Client: The target is the uncharacterized HTH-type transcriptional regulator PYRAB00550 from Pyrococcus abyssi.

Target sequence: MAGIDEIDEIIVRELRKNSRITLTELGKKVGLTASAVKNRIEKLEKLGVIKGYSAVVDTSFFGEFLTAIIEVELVDPEAPDLAKVLQPILRMRNISDVYKKSGEFQLAIRGTFRDVDSLNSFLKDLRKVYLKNLARRMRVSIVLENFKEAGVILK

Starting minibinder: MLVRDMSDEEIKEYFEKMFKTLDKIKARSDNPEIIQMKREAVRELYEYILKAKNSKDSLADVELDDN

Predicted structure:
């Protein structure tokens, strides 16, 4: 891939494994100074190879006990720019993943909720406020156990 | 199948599978109190769905996926 060399690939691999690795430790693995590693990481960020950083958190410690996967069958999958319609949802801190996907249900949303009332409120707003006439059917699944999230093995 | 089209027994069977799974997870969890809170939240969802399935509630208009 243009502008990405073997050292960059190793750096990305290590960061995917543990992004708290120090620049010094990473430098030892690839034979570079901490400063040189920092420059490579900044390049990878500017190129969009590294899209961002976040912590994977067990939100049940903060009272969010329901994790749901919500799928939506869109009335017209070729409808206008879905990303624009989804902007309010993308900004919600309790929504961790949003995908347009193949299959019967073209939109998939993963979120964490305190209780049934908050889940129900989100489903109401999703249908009535955000998607409006774009949503034909919605399907809800409850996540019972999370084994791996965003590359982090959880158990 | 829409929640509104499910019998009470179908809803019960769907949630019983989840309760059995959560009980197994709790038994091997380092933090069983949190799993118990998750189980309670699922039980509240179950009870809510039983009441809401015959109403115009948002949850009556969703489908439950197969376990």
């Amino acid at each position: 891939m243009a502008g990405i060399d073997e050292i960059d690939e190793i750096i990305v691999r290590e960061l995917r494994k543990n992004s708290r690795i120090t620049l010094t430790e990473l430098g030892k693995k690839v034979g570079l100074t901490a400063s040189a590693v920092k420059n490579r990481i900044e390049k990878l960020e500017k190129l969009g190879v590294i899209k961002g950083y976040s912590a994977v958190v067990d939100t049940s410690f903060f009272g969010e006990f329901l994790t749901a996967i919500i799928e939506v069958e869109l009335v017209d999958p070729e409808a206008p720019d879905l990303a624009k319609v989804l902007q309010p949802i993308l900004r919600m801190r309790n929504i961790s993943d949003v995908y347009k996907k193949s299959g019967e249900f073209q939109l998939a949303i993963r979120g964490t909720f305190r209780d049934v009332d908050s889940l129900n409120s989100f489903l109401k707003d999703l249908r009535k406020v955000y998607l409006k006439n774009l949503a034909r059917r919605m399907r809800v699944s409850i996540v019972l156990e999370n084994f791996k999230e965003a590359g982090v093995i959880l158990k | 199948m829409l929640v509104r089209d499910m019998s009470d027994e179908e809803i019960k069977e769907y949630f019983e599978k989840m309760f059995k799974t959560l009980d197994k997870i709790k038994a091997r969890s380092d933090n069983p109190e949190i799993i118990q809170m998750k189980r309670e939240a699922v039980r509240e969802l179950y009870e809510y769905i039983l009441k809401a399935k015959n109403s115009k509630d948002s949850l009556a208009d969703v489908e439950l996926d197969d376990n």

Consultant: All structures and binding changes here are computed predictions, not laboratory measurements.

Client: With the starting binder as the template, what does K38→S do?

Consultant: Predicted affinity decreases slightly. In the binder's second helix, serine keeps lysine's contact with target F65 and adds a hydrogen bond to its backbone. That bond may not make up for losing the long side chain.

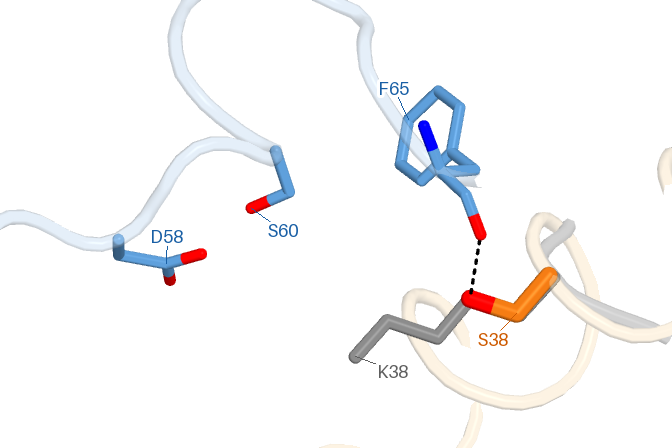
K38→S, with the old side chain gray, the new one orange, and target D58, S60 and F65 blue. Throughout, dashed lines are the polar contacts of just the one model drawn; only those that persist from model to model count as bonds in the text.

Client: What about M37→I, next door?

Consultant: This mutant comes out behind in the prediction. Both side chains rest against target F65, while binder I34 loses target F61. Branched isoleucine may suit this helical site less well, but the contacts give no firm explanation.

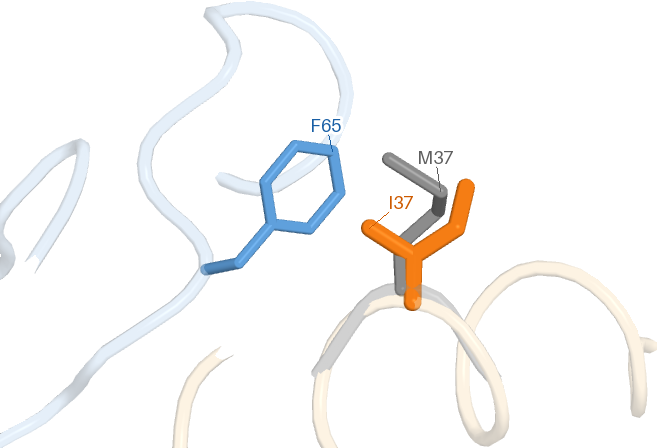
M37→I beside target F65.

Client: And I34→S, in the same helix?

Consultant: Predicted affinity is about the same. Isoleucine lies against target F61, whereas serine only grazes target S60 and F65. The hydrophobic contact seems dispensable, or is offset by changes such as a new hydrogen bond from binder K38 to the backbone of target L144.

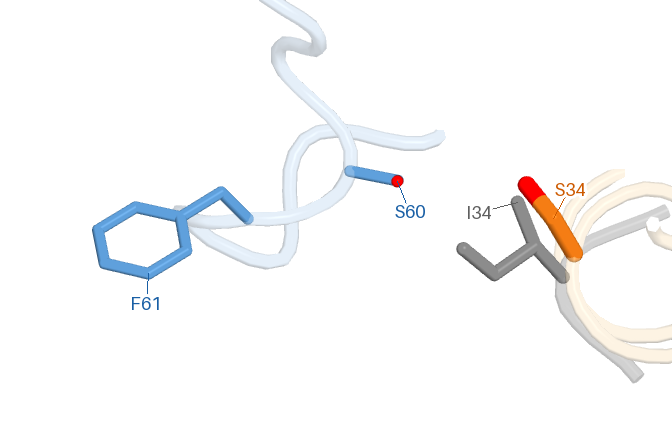
I34→S with target S60 and F61.

Client: How does L64→Y fare in the binder's C-terminal loop?

Consultant: Predicted affinity decreases. Tyrosine settles against target V140, which leucine only brushes, but binder D57 and D61 lose their hydrogen bonds to target N120 and R127. Accommodating the ring may disturb the rest of the loop.

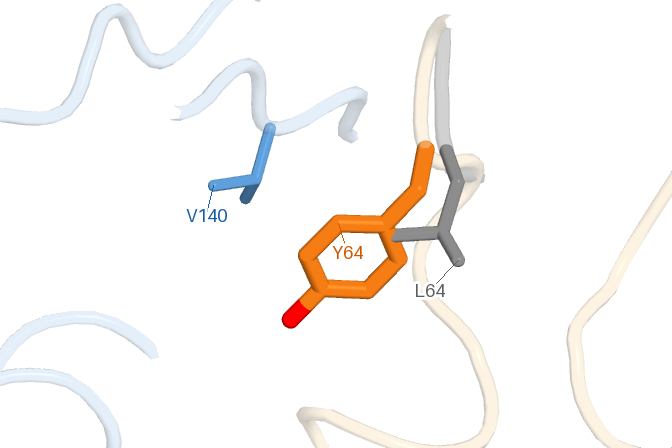
L64→Y beside target V140.

Client: Back in the second helix, what happens with A41→I?

Consultant: It comes out roughly level in the prediction. Isoleucine keeps alanine's contacts with target F65 and L66 and also reaches target D115. There appears to be room for a larger side chain, but little reward.

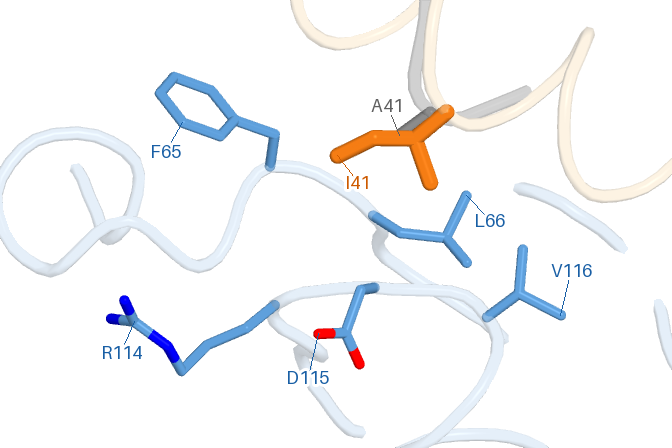
A41→I among target F65, L66, R114, D115 and V116.

Client: What does the loop replacement D57→Q do?

Consultant: It falls behind the template in the prediction. Aspartate hydrogen-bonds to target N120, while glutamine scarcely meets it. Glutamine can form such bonds too, so its extra length may put the amide in an unsuitable place.

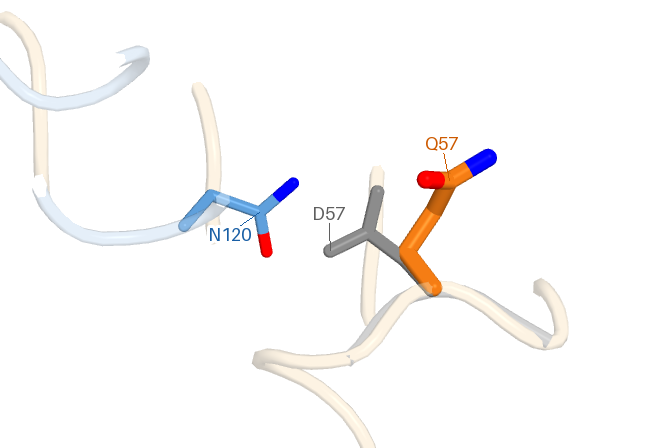
D57→Q beside target N120.

Client: And T21→V, in the first helix?

Consultant: Predicted affinity hardly moves. Threonine and valine have similar shapes, and both sit against target L144, suggesting that this contact does not need the hydroxyl.

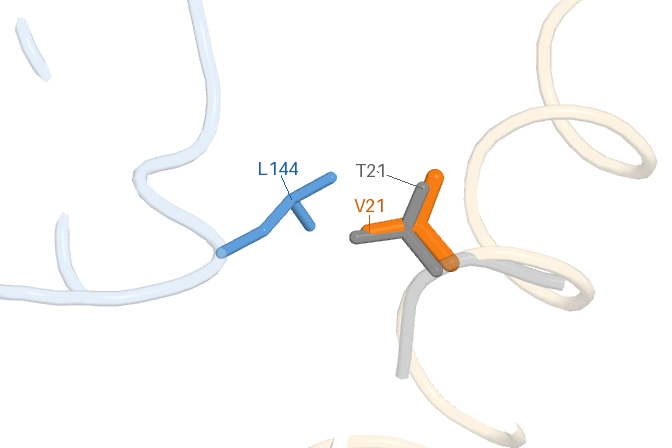
T21→V beside target L144.

Client: What about V42→W, in the second helix?

Consultant: Predicted affinity decreases sharply. Valine only skims target L66 and I142, and tryptophan engages both, along with target T67. However, binder L22 and I25 lose target L144, and binder L45 loses target I142. The bulky ring probably shifts the helices, gaining local contact at the expense of the existing hydrophobic fit.

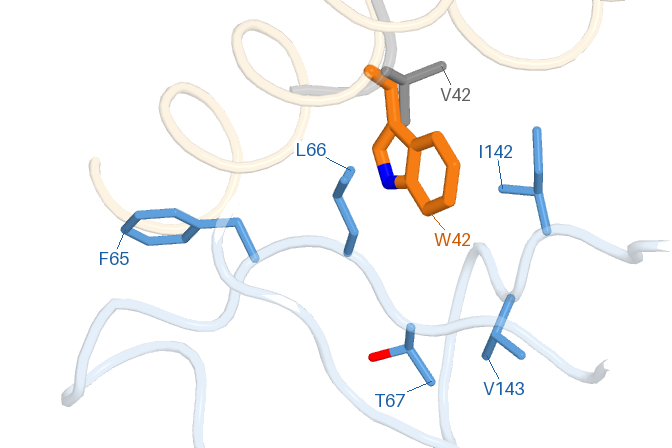
V42→W among target F65, L66, T67, I142 and V143.

Client: How does D57→K compare with the template?

Consultant: The prediction puts it behind. Like glutamine, lysine gives up the hydrogen bond to target N120 and makes only marginal contact there. The charge also reverses, but the missing bond offers an explanation common to both mutants.

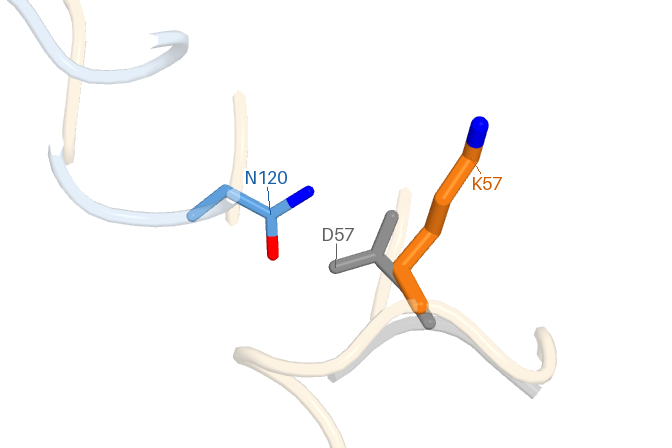
D57→K beside target N120.

Client: And D57→S?

Consultant: Predicted affinity is essentially unchanged, so the starting binder remains the template. Serine preserves the hydrogen bond to target N120. Taken together, the replacements here suggest that a short polar side chain able to make this bond matters more than negative charge.

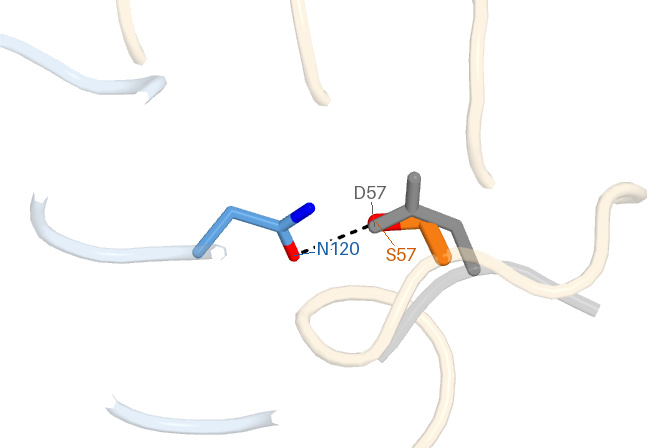
D57→S beside target N120.

Client: What does M37→K do in the second helix?

Consultant: Predicted affinity increases, and this mutant becomes the template. Lysine leans on target F65 as methionine does, so the contacts alone do not explain the gain. Unlike isoleucine, it keeps a long, unbranched chain, and its charged tip may suit a partly exposed site better than methionine does.

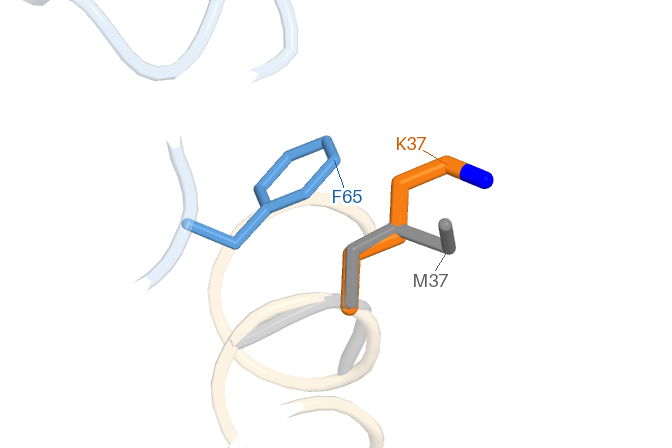
M37→K beside target F65.

Client: With K37 in place, what about S58→I in the loop?

Consultant: It comes out ahead in the prediction and is carried forward. Serine contacts target K124, whereas isoleucine also reaches target L123, R127 and M138. It plausibly fills a hydrophobic patch formed by leucine, methionine and the carbon stems of the basic residues. That apparently outweighs losing the backbone hydrogen bond from binder D61 to target R127 and the salt bridge from binder D65 to target R139.

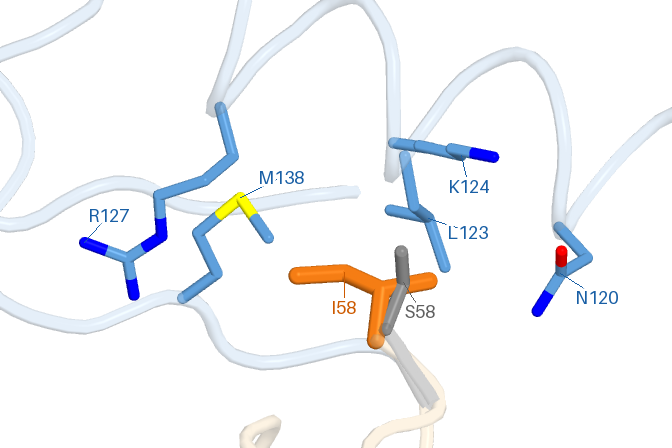
S58→I among target N120, L123, K124, R127 and M138.

Client: How does Y48→H fare in the second helix?

Consultant: The prediction is about even, and the template keeps tyrosine. Both rings touch target V116, and histidine hydrogen-bonds to target N120 where tyrosine rests against it. Either arrangement seems adequate.

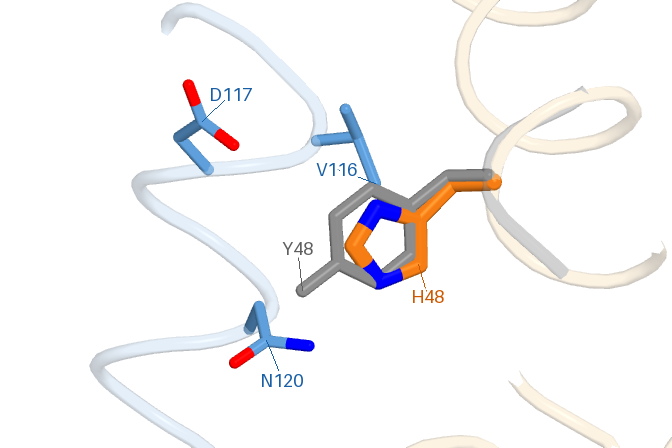
Y48→H with target V116, D117 and N120.

Client: And D65→G, near the binder's C terminus?

Consultant: Predicted affinity increases, and the replacement joins the template. Glycine retains the backbone-to-backbone hydrogen bond with target V140 but gives up aspartate's contact and hydrogen bond with target S141. The reason for the gain is uncertain. Glycine's flexibility may ease pairing with the target strand. Removing the charge might also help, since binder D65 lies near the acidic target E71 in the starting design.

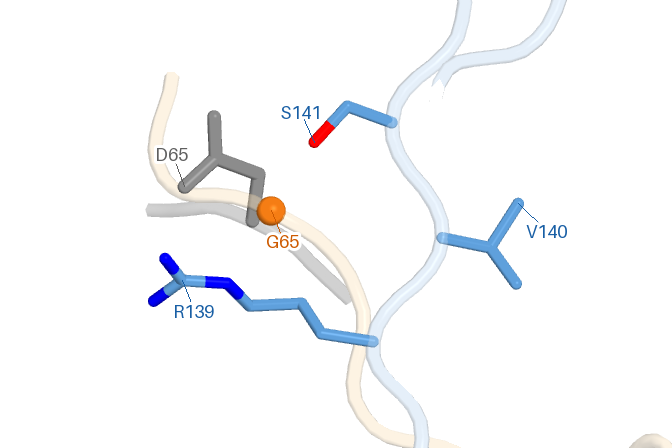
D65→G with target R139, V140 and S141.

Client: Which design is best overall?

Consultant: The one combining M37→K, S58→I and D65→G. It comes out far ahead of the start in the prediction, with a confidently modelled interface.

Final sequence: MLVRDMSDEEIKEYFEKMFKTLDKIKARSDNPEIIQKKREAVRELYEYILKAKNSKDILADVELGDN

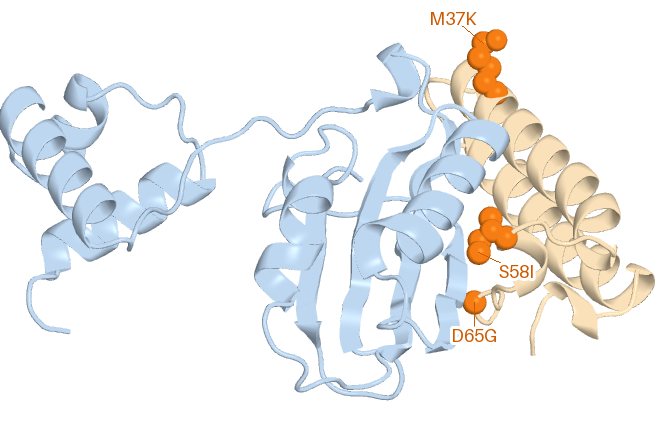
The final complex, with the target pale blue, the binder pale orange and the side chains that differ from the start as orange spheres.

Client: So what does this target want from a binder?

Consultant: The predictions favor a snug, largely hydrophobic helical face. Binder M18, T21, L22 and I25 gather around target L144, with binder R28 forming a salt bridge to target E145. Binder A41, L45 and Y48 cover target F65, L66, V116 and I142. Beside target F65, lysine is preferred among the residues compared at binder positions 37 and 38.

In the binder's loop, they favor a short hydrogen-bonding side chain at 57 for target N120, a hydrophobic one at 58 for the patch around target L123 and M138, and glycine at 65. Binder E63 and G65 pair with the target strand through their backbones, while acidic binder D61 and E63 meet target R127 and R137.

They disfavor large aromatic rings at binder positions 42 and 64, isoleucine at 37, and long side chains at 57. A new contact appears to be worth little when it displaces the fit around it.